Biochemist: The target is an N-acetyltransferase from an Anaerolineales bacterium.

Target sequence: MQQQAMLTEFVSKRGKLIRVRQIRADEAYLLLDLFAHMSSESRYQRFLQTVDHISKQRLWDEAAHIARQSEAGDVCLGGFVMNKRGQETLVGAARYVQVDAGSVEIALSIRDDYQNQGVGTGLLALLIGEARERGVSQIVATVQNDNERMLHLLHLLDLPVTRTVEGASSFFAIDLV

Starting minibinder: DEVILKEGNVEVIRFRLGDRLVFEIRIPADESGLSEDEVEEILDEVLEKLKKEFGNLEVFLEIYEDGTYIFDAIVLK

Structural biologist: Every structure and outcome here is a computational prediction, and none is measured.

Biochemist: What happens in the first trial, L57I/E58D/E62P?

Structural biologist: It is predicted to bind far worse. All three changes lie in the binder's fourth strand, where Leu57 grazes target Gln87, Glu58 hydrogen-bonds to target Tyr29, and Glu62 forms a salt bridge with target Arg85. Aspartate shortens the reach, while proline removes a charge and may distort the strand. The variant has no reliable placement, so the cause is uncertain.

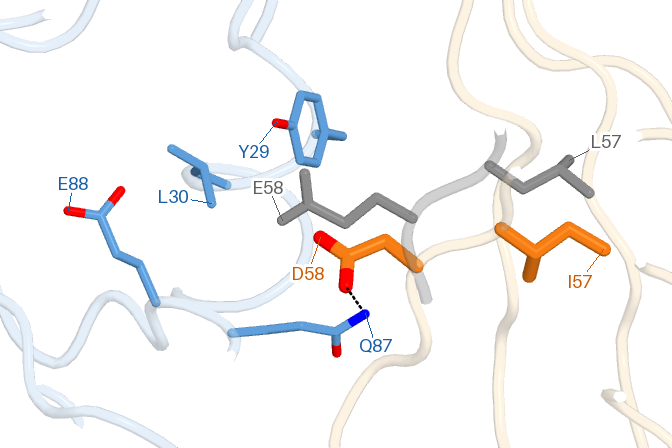
E58D and L57I near target Tyr29, Leu30, Gln87 and Glu88, with old side chains gray, new ones orange and target residues blue. Dashes in these pictures mark polar contacts in a single prediction; the discussion ignores those that don't recur across predictions.

Biochemist: Back on the starting design, what about R20L/L57I/V59E?

Structural biologist: Predicted binding is sharply reduced, with no dependable pose. Binder Arg20, in the third strand, normally hydrogen-bonds to the backbone of target Asp26 and rests against target Trp60. Leucine cannot make that bond. Binder Val59 also lies against target Arg85, so the blame may be shared.

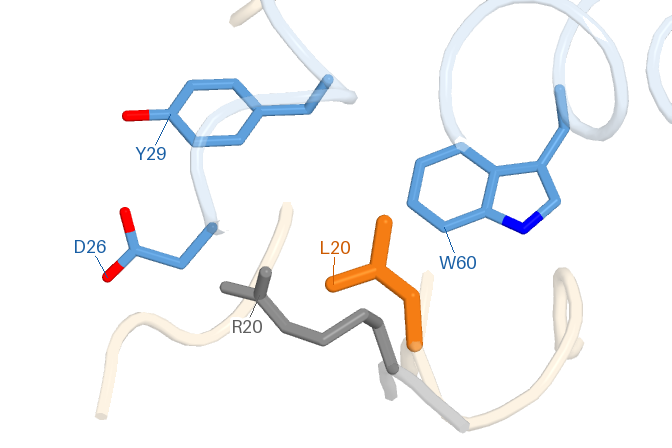
R20L beside target Asp26, Tyr29 and Trp60.

Biochemist: And F60L alone?

Structural biologist: That variant is predicted to bind much worse. Binder Phe60 sits against target Tyr29, and with leucine no convincing complex emerges. Both side chains are hydrophobic, which suggests that the ring's size or flat face matters.

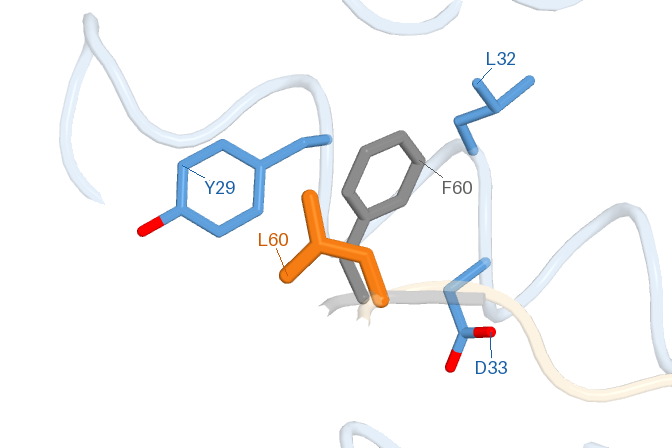
F60L with target Tyr29, Leu32 and Asp33.

Biochemist: How does L57H/L61I/I74T fare?

Structural biologist: Predicted binding is reduced, so the starting design stays. There, binder Leu61 contacts target Asp33, and binder Ile74, in the fifth strand, contacts target Tyr29. Threonine may offer that ring too little hydrophobic surface, but the new pose is uncertain and the changes cannot be separated.

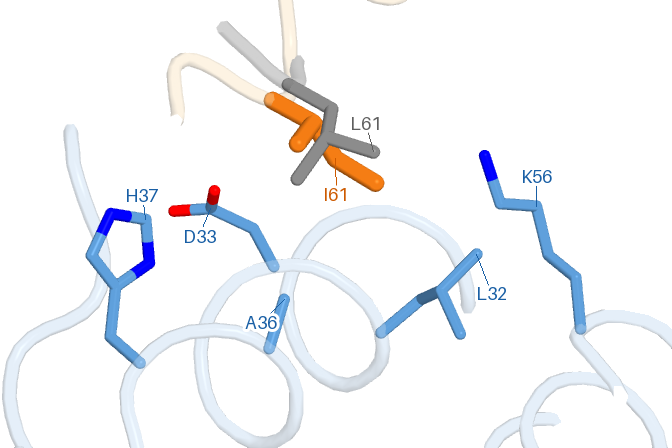
L61I among target Leu32, Asp33, Ala36, His37 and Lys56.

Biochemist: What does E58R do?

Structural biologist: It is predicted to bind better and becomes the working design. Binder Arg58 keeps the glutamate's packing against target Tyr29 and Gln87. It gives up the hydrogen bond to Tyr29 but bonds to target Gln87 and the backbone of target Glu88. Arginine's long reach and hydrogen-bond donors seem to suit this stretch of target strand.

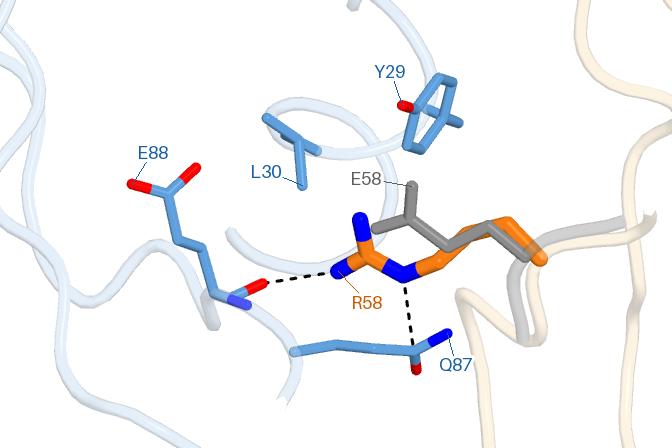
E58R near target Tyr29, Leu30, Gln87 and Glu88.

Biochemist: On that design, what about R16K/L43H/R58K?

Structural biologist: Predicted binding is greatly reduced. Binder Lys58 still meets target Tyr29 but loses the target's Gln87 and Glu88, so positive charge alone may not suffice. Binder Lys16 keeps a backbone hydrogen bond to target Gln57, while the helix change, L43H, removes a faint contact with target Arg85. Binder Glu40 and Glu62 also lose their salt bridges to target Lys84, leaving several possible causes.

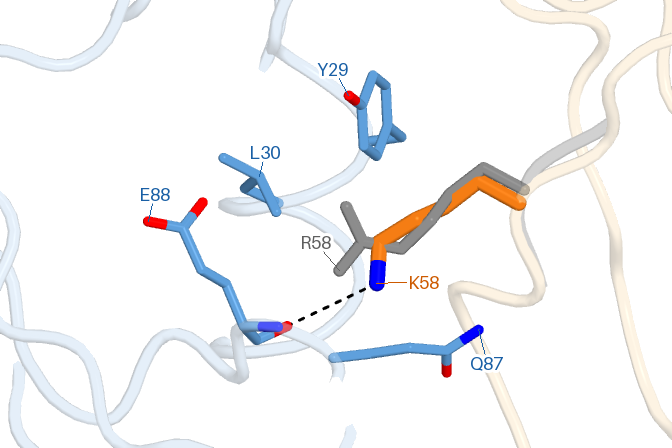
R58K beside target Tyr29, Leu30, Gln87 and Glu88.

Biochemist: What comes of L17I?

Structural biologist: It is predicted to bind far worse. Leu17, in the binder's second strand, nestles against target Lys56, Gln57 and Trp60. Isoleucine retains only Trp60, and neighboring binder Arg16 loses its backbone bond to Gln57. Branching closer to the backbone probably spoils the local fit.

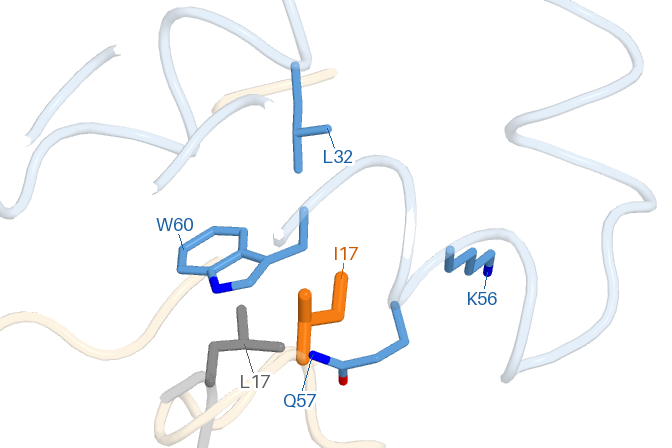
L17I with target Leu32, Lys56, Gln57 and Trp60.

Biochemist: And I63E?

Structural biologist: Predicted binding is improved, and the change joins E58R in the working design. Neither isoleucine nor glutamate at this fourth-strand position touches the target consistently, so the contacts do not explain the gain.

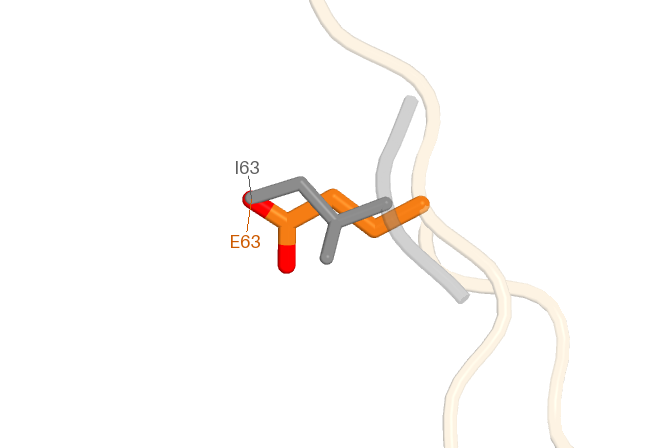
I63E, with no target residue close enough to draw.

Biochemist: How does the trial with E24D/L43R/L76R turn out?

Structural biologist: This combination is predicted to bind much worse, and its position on the target is unresolved. In the working design, binder Glu24 pairs with target Lys56, binder Leu43 brushes target Arg85, and the binder's loop residue Leu76 leans on target Tyr29. Aspartate may fall short of the lysine, and an arginine near Arg85 could be repelled.

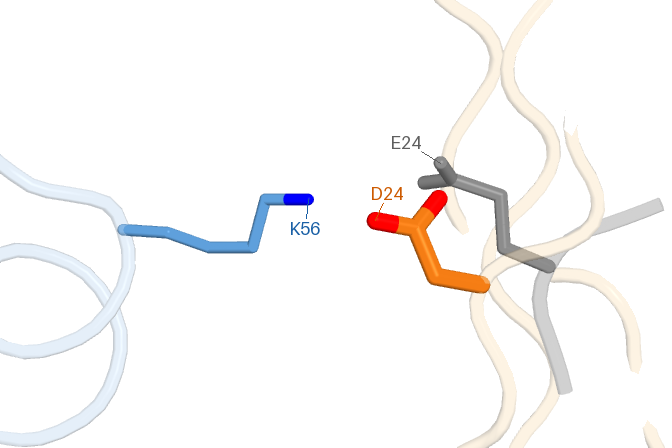
E24D beside target Lys56.

Biochemist: What about V59P?

Structural biologist: Predicted binding is essentially unchanged, so valine stays. Binder Val59 lightly touches target Arg85 and Gln87, whereas proline grazes only Gln87. Binder Arg58 loses its hydrogen bond to Gln87, which suggests that this bond is dispensable.

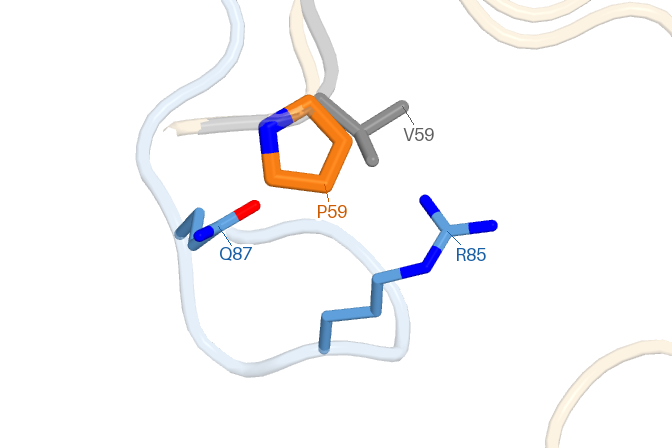
V59P near target Arg85 and Gln87.

Biochemist: And R16Y/V59P/F71L?

Structural biologist: That variant is predicted to bind better, and all three changes enter the working design. Binder Tyr16 keeps the backbone bond to target Gln57. Binder Pro59 now presses against target Arg85, which binder Leu71 only skims, as phenylalanine does. The bond from binder Arg58 to target Gln87 again disappears. Since proline alone makes little difference, the gain presumably needs at least one of the other changes.

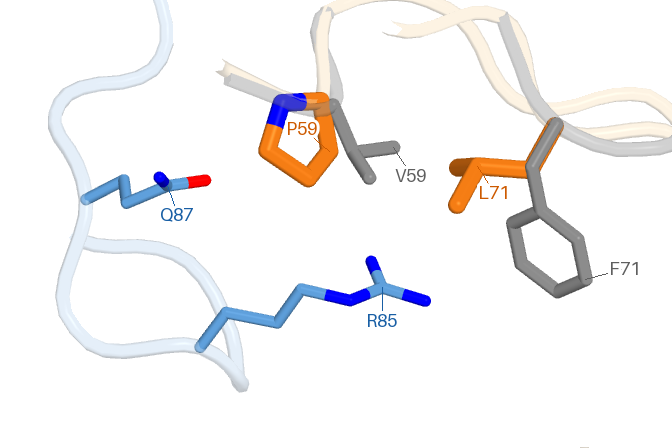
V59P and F71L with target Arg85 and Gln87.

Biochemist: What is the effect of R20E?

Structural biologist: Predicted binding is heavily reduced, with no trustworthy pose. Glutamate cannot donate binder Arg20's hydrogen bond to the backbone of target Asp26, and it brings negative charge toward that aspartate. It probably also covers target Trp60 less well. Together with the earlier trial containing R20L, this points to a need for arginine's reach and donors.

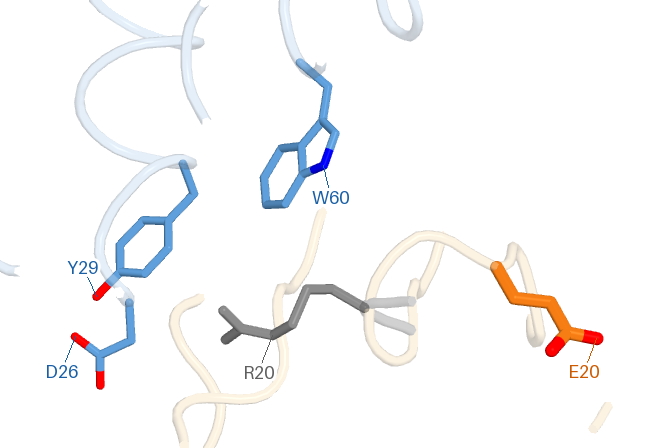
R20E, overlaid on the earlier design's pose, with target Asp26, Tyr29 and Trp60.

Biochemist: How about D30E?

Structural biologist: It is predicted to bind about as well and is not kept. This binder loop position holds its charge and makes no lasting target contact with either side chain.

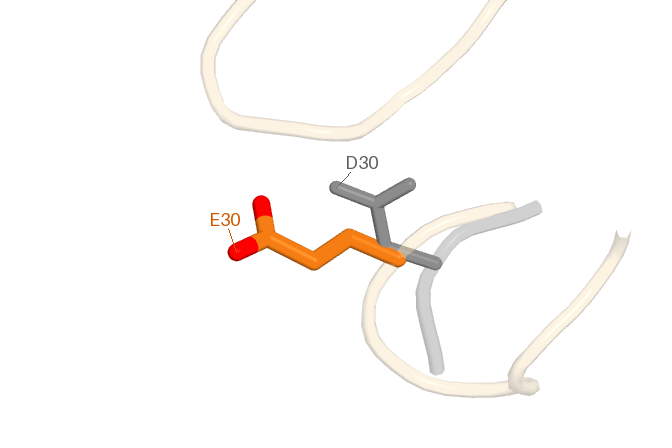
D30E, with no target residue within drawing range.

Biochemist: What happens with G18P/E40M/E62R?

Structural biologist: The variant is predicted to bind far worse and cannot be placed reliably. In the working design, Glu40 in the helix and Glu62 in the fourth strand both form salt bridges with target Lys84 and Arg85. Methionine removes one negative charge and arginine reverses the other, plausibly repelling that basic loop. Proline could also strain the binder's Gly18 loop, which skims target Gln57 and Trp60.

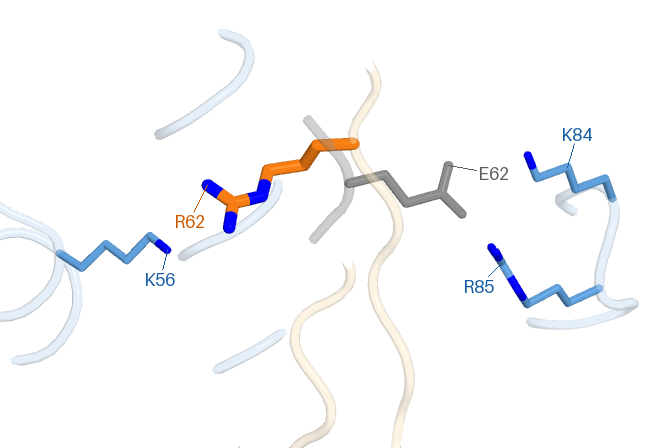
E62R, superimposed on the earlier design's pose, with target Lys56, Lys84 and Arg85.

Biochemist: And N9D/Y16R/R58E?

Structural biologist: Predicted binding is strongly reduced. Binder Glu58 retains target Tyr29 but loses the packing against target Gln87 and the bond to target Glu88's backbone. Binder Pro59 no longer presses on target Arg85, although binder Phe60 gains contact with target Leu32. Binder position 16 keeps its backbone bond, and position 9 has no consistent contact either way. Losing Arg58 is a likely contributor, given its earlier benefit alone.

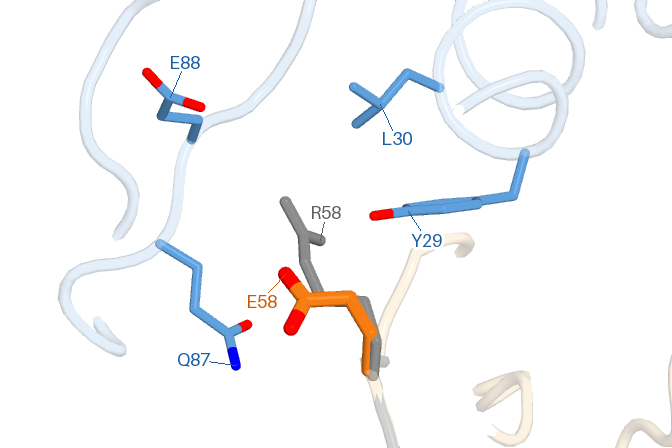
R58E near target Tyr29, Leu30, Gln87 and Glu88.

Biochemist: What does I13T/E45K/K77R give?

Structural biologist: Predicted binding stays about level, and the working design stands. These binder positions, in a strand, the helix and a loop, make no persistent target contact before or after. Binder Arg20 loses its bond to target Asp26, and binder Pro59 its packing against target Arg85. The contacts do not explain why this costs so little, though Arg20's value may extend beyond that bond.

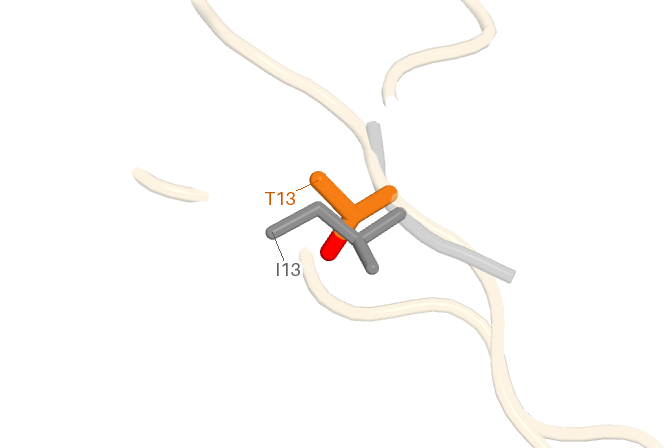
I13T, with no target residue near enough to show.

Biochemist: Which design comes out best overall?

Structural biologist: The one carrying R16Y/E58R/V59P/I63E/F71L. It is predicted to bind far better than the start, with a confidently modelled interface.

Final sequence: DEVILKEGNVEVIRFYLGDRLVFEIRIPADESGLSEDEVEEILDEVLEKLKKEFGNLRPFLEEYEDGTYILDAIVLK

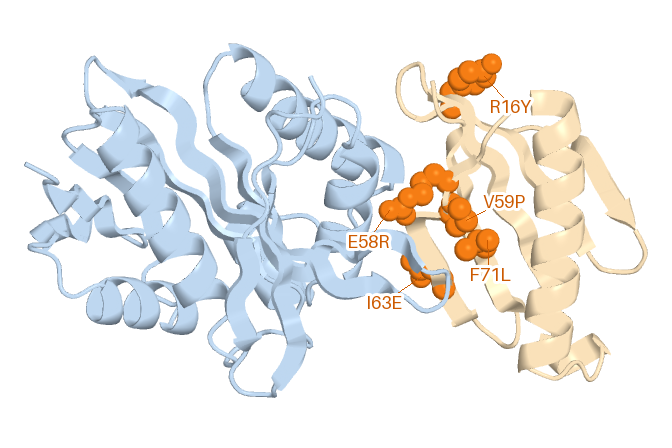
The whole final complex, with the target pale blue, the binder pale orange and side chains that differ from the start as orange spheres.

Biochemist: So what does this target want from a binder?

Structural biologist: The predictions favor covering target Tyr29 and Trp60 with well-fitted binder side chains: an aromatic ring at 60, leucine at 17 and probably a hydrophobic residue at 74. They favor binder arginines at 20 and 58, reaching the backbones of target Asp26 and Glu88 respectively. Binder position 16 holds target Gln57 through a backbone bond that survives several side chains.

They also favor acidic partners for the target's basic residues, with binder Glu24 and Asp72 facing Lys56, and binder Glu40 and Glu62 facing Lys84 and Arg85, though no trial isolates these. Binder Glu63 is favored without an evident contact, and Tyr16, Pro59 and Leu71 as a group.

On the binder, the predictions argue against isoleucine at 17, leucine at 60, acids at 20 or 58, and probably any shortening or removal of the salt-bridging glutamates. At this interface, even a chemically conservative change can carry a large predicted cost.